Engineer: A methionine lies among leucines and charged residues on a mostly helical face of our target, adenylate cyclase Cya3 from Roseobacteraceae. The binder is a nanobody, numbered sequentially along its chain.

Target, possibly a single domain: MGWLEVYADRPAEAFGHFEHAMRLSPLDPMNFNNLVGMASAHQISGGYGASADLFLRALMERPSAFWIHRNLAPALLAAGRIDEAEVSKAALLKAYPDMTIRRYKEAMVFSPQALEGFSVYLRKLGIPEE

Starting nanobody: QVQLVESGGGLVQAGGSLRLSCAASGFTYPPVFGYWYRQAPGKEREWVAAILLIDSVTRYADSVKGRFTISRDNAKNTVYLQMNSLKPEDTAVYYCNVRALSRSAGRRSYWGQGTQVTVSA

Modelled complex:
Amino acid sequence: MGWLEVYADRPAEAFGHFEHAMRLSPLDPMNFNNLVGMASAHQISGGYGASADLFLRALMERPSAFWIHRNLAPALLAAGRIDEAEVSKAALLKAYPDMTIRRYKEAMVFSPQALEGFSVYLRKLGIPEE
Amino acid sequence: QVQLVESGGGLVQAGGSLRLSCAASGFTYPPVFGYWYRQAPGKEREWVAAILLIDSVTRYADSVKGRFTISRDNAKNTVYLQMNSLKPEDTAVYYCNVRALSRSAGRRSYWGQGTQVTVSA
């Protein structure tokens, strides 16, 4: 339910669903997915600091989820946390040495408007277009 | 109460090695980034090394690449800086900076008091 609102660029509705799910089931083994969903919803709505912190919580739950850096690095930069964004970028490029803006957009299912918004910060971090 | 206790500084001859430690305690939220900075007399504080404590990805300033290694011991909540092939220009007060997870807004950044490293020619 919450992920449908994120994909449809409706972050306010997504917040309610993820927050409710976590309250009902605090020991839910799907807590990782809820953290990522809430982080994504915050990122779309411009809550970049909250988004980054939720993505970091998700990485603590699943350290091998390197794909999170695709969104974490731009969220950190957008939040003004430049030195942290650079470390996250290093982790991103370690996992995906051939990352480009084009590949990022192809791999993600967000709306075109959301993807372009995120891509601005990936570009500022020096991720190439092609 | 968060405390960062730095140790391992001292006087060493050029070409020598030192290992700095930054022991962290009292965190309500887990630390996620570890940093080392240094400041020589009359100069601005400069970044030296960074580590993502979650997965140990590291970054280094160009001036220390290949000579310094940042690492962590999660069981002891400690961040280390191994400094090899020391040069007189490495002389500075070294500061540990640890950033903990924030649940709502901003980051929680903590600094140690610094430890002096002096490298004689």

Analyst: That is the target's Met60. Every structure and outcome here is computed, with no experiment behind it. Each trial is compared with the reference, the best design so far.

Engineer: Would I regret ordering V32F/V57E?

Analyst: Probably; predicted binding gets much worse. The binder's Val32 grazes Met60, and its Val57 rests on the target's Ala90 and Ala91. The variant has no reliable pose. Extra bulk or a charge against alanines could be responsible.

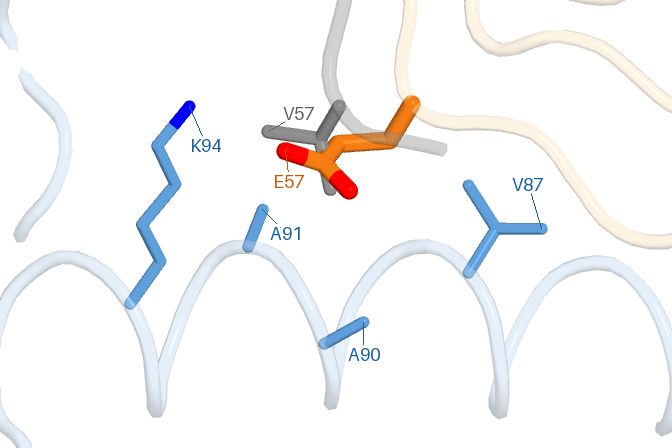
V57E near the target's Val87, Ala90, Ala91 and Lys94, with the old side chain gray, the new one orange and target residues blue. Throughout, dashed lines are the polar contacts of just the one model drawn; the text goes by what most predictions agree on, which may be fewer bonds.

Engineer: If the reference acquires R99K, which way does binding move?

Analyst: Probably nowhere; the prediction stays flat. In CDR3, Arg99 forms salt bridges with the target's Asp83 and Glu84. Lysine keeps the first and still touches Glu84, so its positive charge may suffice. Arginine stays.

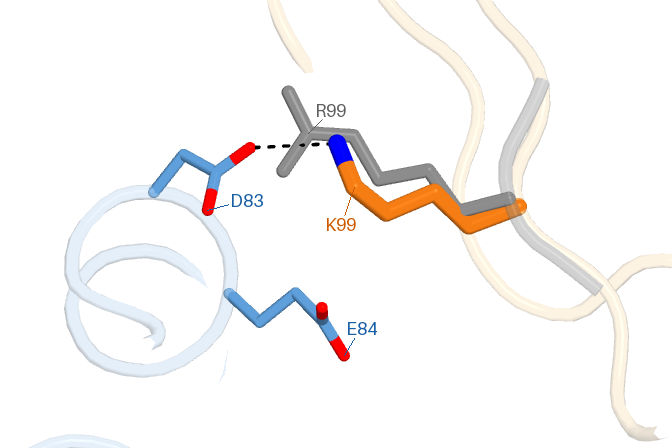
R99K beside the target's Asp83 and Glu84.

Engineer: Does F33V/L101H give the target a stronger partner?

Analyst: No, a far weaker one is predicted. The binder's Phe33 lies against the target's Leu56, Glu84 and Val87, and its Leu101 against Asp53, Leu56 and Arg57. No dependable pose emerges, perhaps because both mutations reduce hydrophobic cover around Leu56.

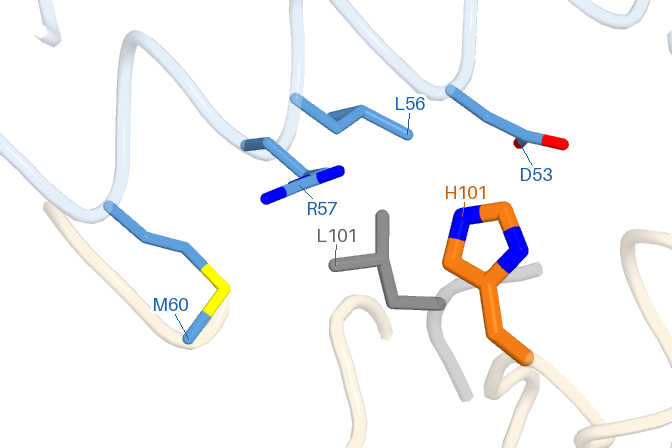
L101H, overlaid on the earlier pose, with the target's Asp53, Leu56, Arg57 and Met60.

Engineer: I'm curious whether R59Y/L101M holds the target more firmly.

Analyst: No, much less firmly in the model. In CDR2, Arg59 spans the target's Glu86, Val87 and Ala90, while tyrosine reaches only Glu86. The binder's Met101 trades Arg57 for Met60. Losing a long, positive side chain beside a glutamate may hurt, though neither mutation is isolated.

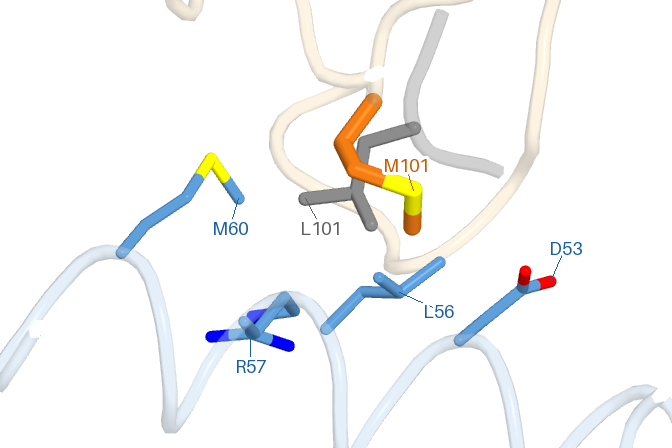
L101M among the target's Asp53, Leu56, Arg57 and Met60.

Engineer: Would S102K/G106W hurt the grip?

Analyst: Yes, it is expected to weaken binding. Both CDR3 residues only brush the target's Asp53. Lysine makes no lasting contact and tryptophan still only brushes it, while the binder's Tyr29 picks up Met60. These contacts don't explain the decline.

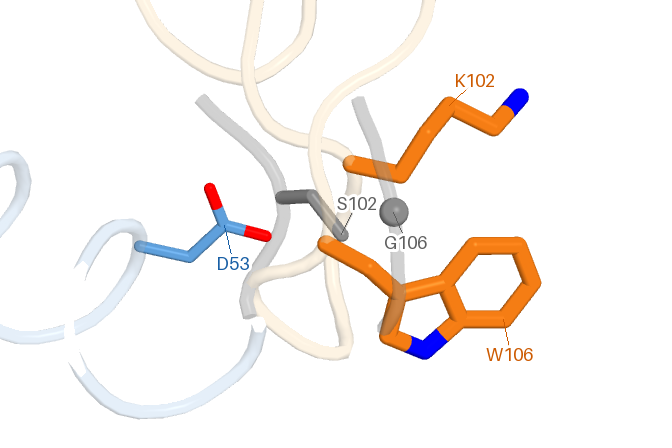
S102K/G106W near the target's Asp53, with the old binder overlaid on the new pose.

Engineer: Does D55G give better affinity?

Analyst: No, predicted affinity is about equal. In CDR2, Asp55 skims the target's Phe66, His69 and Ala91, and glycine has no stable contact. The aspartate apparently contributes little, and the reference is unchanged.

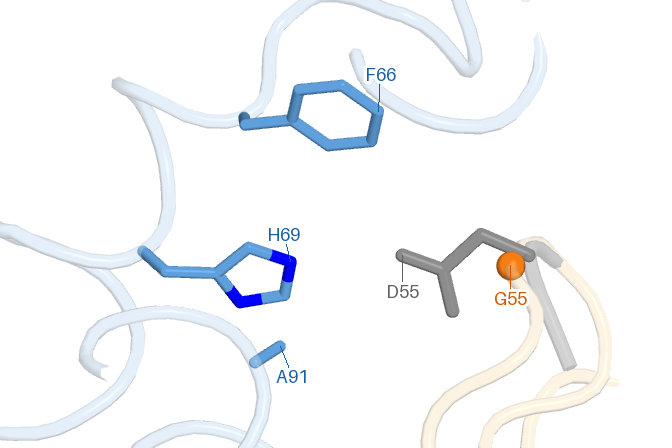
D55G near the target's Phe66, His69 and Ala91.

Engineer: Is L52P an order I'd regret?

Analyst: Probably; computed binding falls sharply. The binder's Leu52 only grazes the target's His69, Val87 and Ala91, yet proline leaves no convincing pose. It may distort the backbone leading into CDR2.

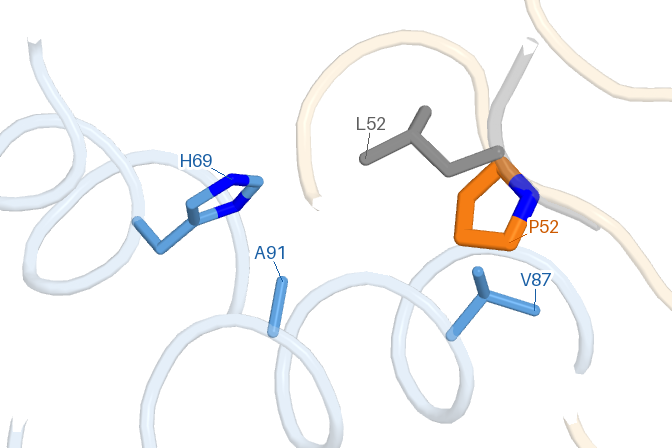
L52P, overlaid on the earlier pose, with the target's His69, Val87 and Ala91.

Engineer: Where would P30F send binding?

Analyst: Upward, by prediction, so it becomes the reference. In CDR1, proline and phenylalanine both lean on Met60, while the binder's Leu101 loses the target's Arg57. The contacts don't account for the gain, though removing proline may let the loop settle.

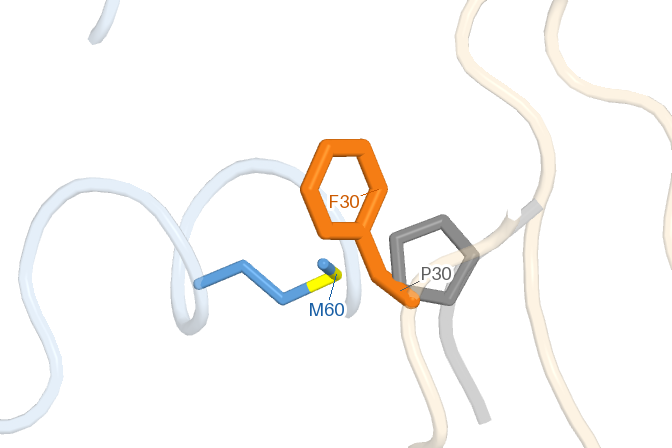
P30F against the target's Met60.

Engineer: Could you check whether V57W makes a stronger partner?

Analyst: It makes a much weaker one in the prediction. Valine's fit against the target's Ala90 and Ala91 gives way to no credible pose. Tryptophan is hydrophobic too, so size is the likely problem.

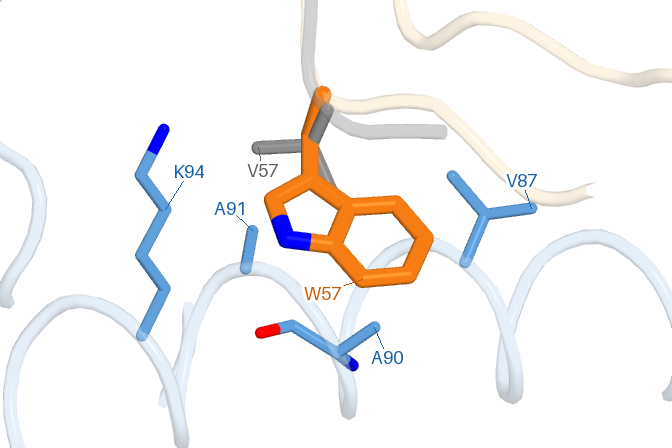
V57W facing the target's Val87, Ala90, Ala91 and Lys94.

Engineer: Does F30D/I54V leave the target bound more firmly?

Analyst: Yes, more firmly as modelled, and both mutations carry forward. The binder's Asp30 still touches Met60. In CDR2, Val54 keeps the target's Leu59 and Pro63 but gives up isoleucine's contact with Met60, and the binder's Leu101 regains Arg57. Position 30 seems not to need a ring, but neither mutation can be credited alone.

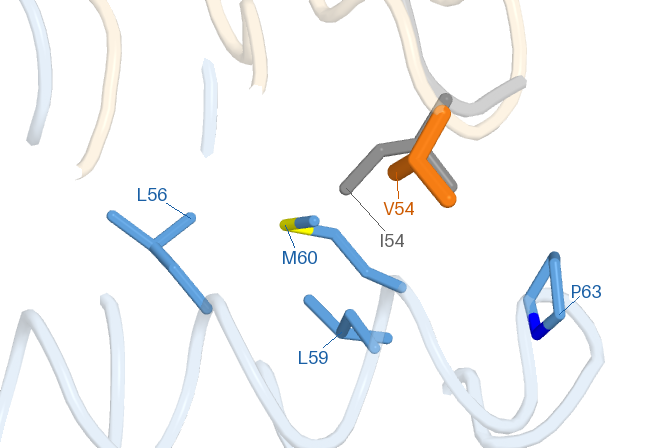
I54V beside the target's Leu56, Leu59, Met60 and Pro63.

Engineer: Would Y35I/V57A loosen the grip?

Analyst: Yes, predicted binding weakens. In CDR1, Tyr35 hydrogen-bonds to the backbone of the target's Asp83 and Glu84, whereas isoleucine has no hydroxyl and hardly reaches Asp83. The binder's Ala57 keeps Ala91 but loses Ala90, as does its Arg59. New contacts, from the binder's Val32 to Leu56 and an Arg59 salt bridge to Glu86, apparently cannot compensate.

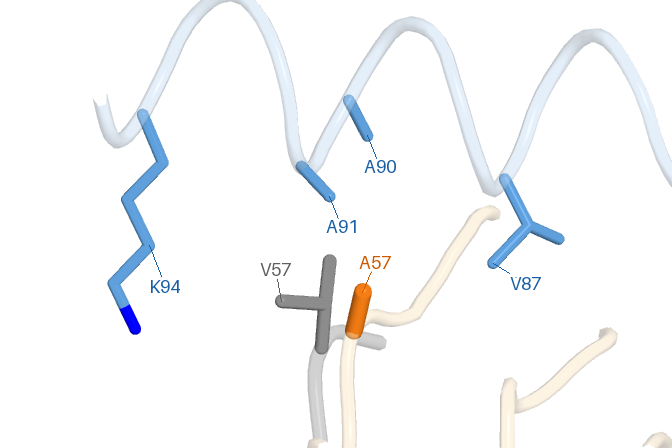
V57A facing the target's Val87, Ala90, Ala91 and Lys94.

Engineer: Does V32H/F33Y improve affinity over the reference?

Analyst: No, predicted affinity is far poorer. The binder's His32 adds Leu56 to valine's Met60 contact, and Tyr33 keeps phenylalanine's partners, Leu56, Glu84 and Val87. With no partner lost, the cost may come from burying polar groups on a greasy patch.

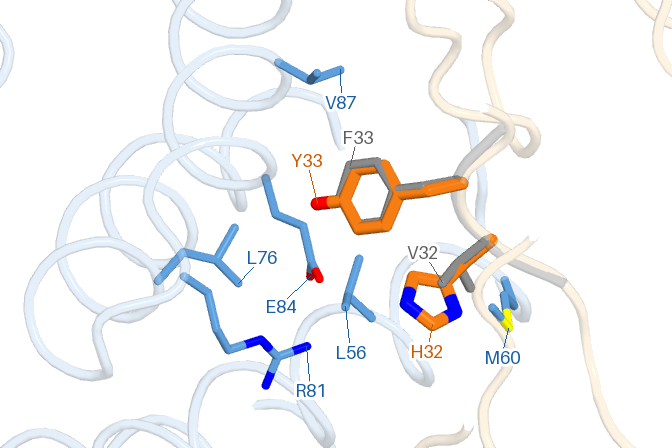
V32H/F33Y among the target's Leu56, Met60, Leu76, Arg81, Glu84 and Val87.

Engineer: Would I be sorry to order R99H/L101D?

Analyst: Probably; expected binding is far worse, with no trustworthy pose. Mostly neutral histidine is a poor substitute in Arg99's salt bridges to the target's Asp83 and Glu84. Aspartate also replaces leucine with a negative charge beside the target's Asp53 and Leu56. Either could be costly.

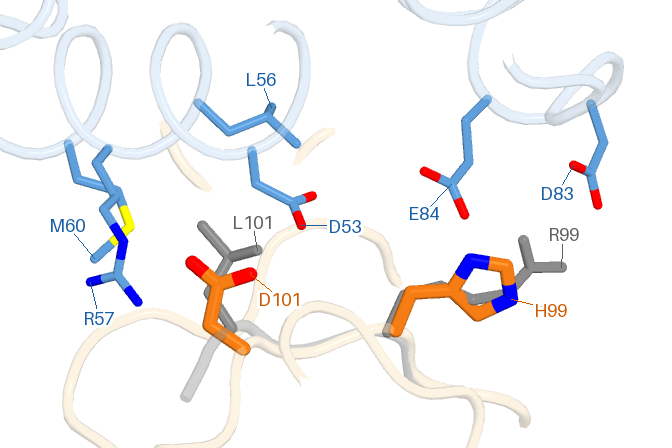
R99H/L101D, overlaid on the earlier pose, with the target's Asp53, Leu56, Arg57, Met60, Asp83 and Glu84.

Engineer: Suppose the reference gains R99Y/S102Y. Which way does binding go?

Analyst: Steeply downward, the prediction says. The binder's Arg99 supplies those salt bridges, and its Ser102 now makes a backbone hydrogen bond to the target's Arg57. The tyrosines yield no reliable pose, plausibly through lost charge, added bulk or both.

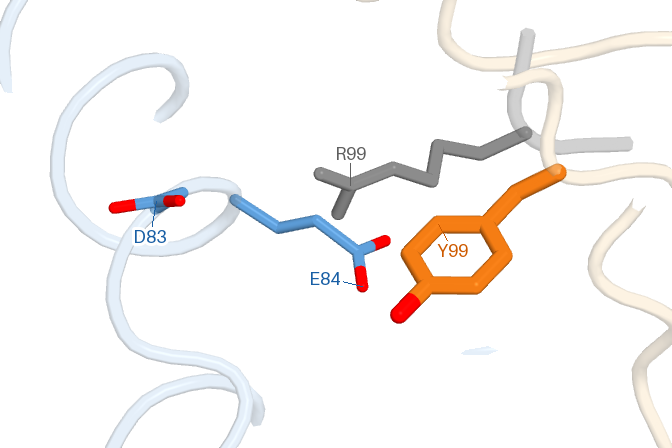
R99Y beside the target's Asp83 and Glu84.

Engineer: Does Y35P offer the target a stronger partner?

Analyst: No, a far weaker one is computed, and the pose is uncertain. Proline cannot make tyrosine's hydrogen bonds to the target's Asp83 and Glu84, and it may also disrupt the binder's strand.

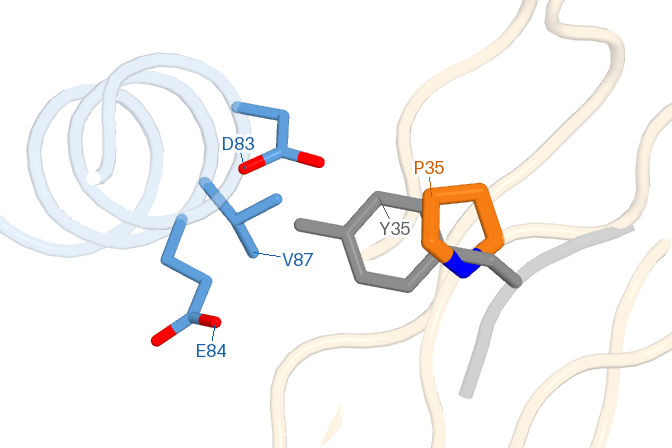
Y35P, overlaid on the earlier pose, with the target's Asp83, Glu84 and Val87.

Engineer: I'd like to know whether D55Q/G106V binds more firmly.

Analyst: Yes, more firmly by prediction, making it the reference. Where Asp55 skimmed the target's His69 and Ala91, glutamine hydrogen-bonds to His69 and the Pro63 backbone and lies against Phe66. Val106 loses glycine's faint touch on Asp53, but the binder's Ala105 gains Asp53 and Leu54, and its Val32 gains Leu56. Glutamine's longer reach probably helps, though valine may also reshape CDR3.

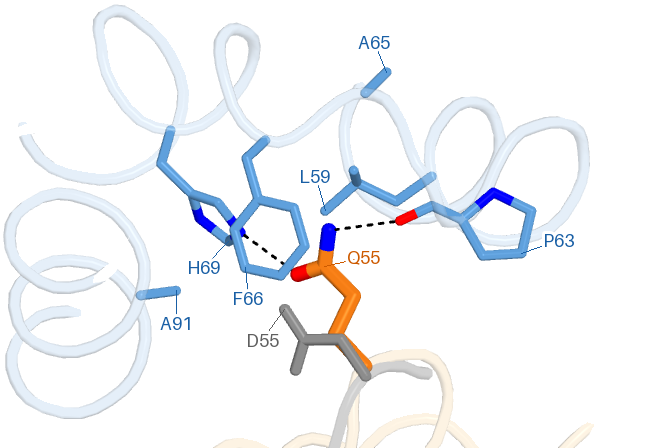
D55Q among the target's Leu59, Pro63, Ala65, Phe66, His69 and Ala91.

Engineer: Would D30P/Q55E harm the grip?

Analyst: Yes, modelled binding weakens. The binder's Asp30 now has a salt bridge to the target's Arg57, which proline loses while keeping Met60. Glu55 touches Leu59 and Phe66 and bonds to His69, but lacks the amide hydrogen to donate to Pro63's backbone. The binder's Ser102 also loses Arg57, and its Ala105 loses Leu54. Any of these losses could contribute.

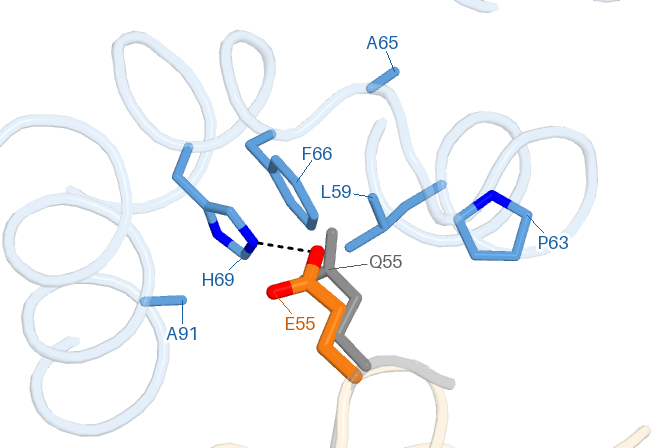
Q55E among the target's Leu59, Pro63, Ala65, Phe66, His69 and Ala91.

Engineer: Does L101I bring better affinity?

Analyst: No, about equal in the prediction, so leucine stays. Isoleucine keeps the target's Asp53 and Arg57 but drops Leu56 and Met60. The binder's Val54 picks up Met60, and its Val32 loses Leu56. A similar hydrophobic side chain seems to be tolerated.

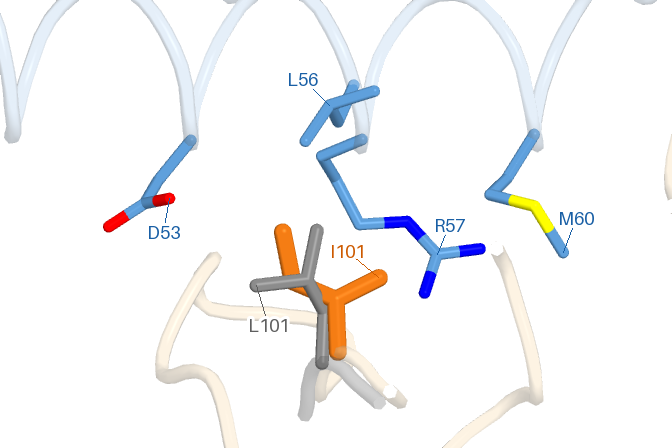
L101I among the target's Asp53, Leu56, Arg57 and Met60.

Engineer: Which design comes out best overall?

Analyst: The one carrying P30D/I54V/D55Q/G106V. Its modelled interface is confident, and its predicted binding is far better than the starting nanobody's.

Final sequence: QVQLVESGGGLVQAGGSLRLSCAASGFTYDPVFGYWYRQAPGKEREWVAAILLVQSVTRYADSVKGRFTISRDNAKNTVYLQMNSLKPEDTAVYYCNVRALSRSAVRRSYWGQGTQVTVSA

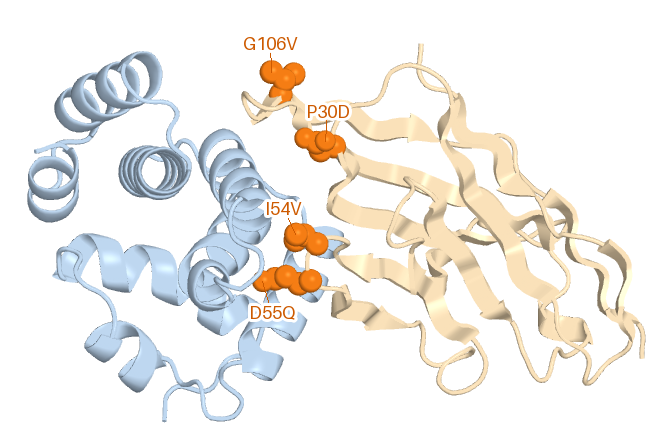
The final complex, with the target pale blue, the binder pale orange and side chains that differ from the start as orange spheres.

Engineer: What does this target want from a binder?

Analyst: The predictions favor hydrophobic cover for the target's Leu56, Met60 and Val87, from the binder's Val32, Phe33 and leucine or isoleucine at 101. The target's Asp83 and Glu84 suit arginine or lysine at 99, with Tyr35 bonding to their backbone. Compact valines at 54 and 57 fit against Leu59 and Pro63, and Ala90 and Ala91, respectively, while Arg59 lies along Glu86. The best design also has Gln55 linking Pro63 and His69, and Asp30 pairing with Arg57, though both arrive with other mutations.

The predictions argue against proline at 35 or 52 and tryptophan at 57. Less certainly, since the evidence comes from paired mutations, they disfavor polar groups at 32, 33 or 101 and losing the positive charge at 59 or 99.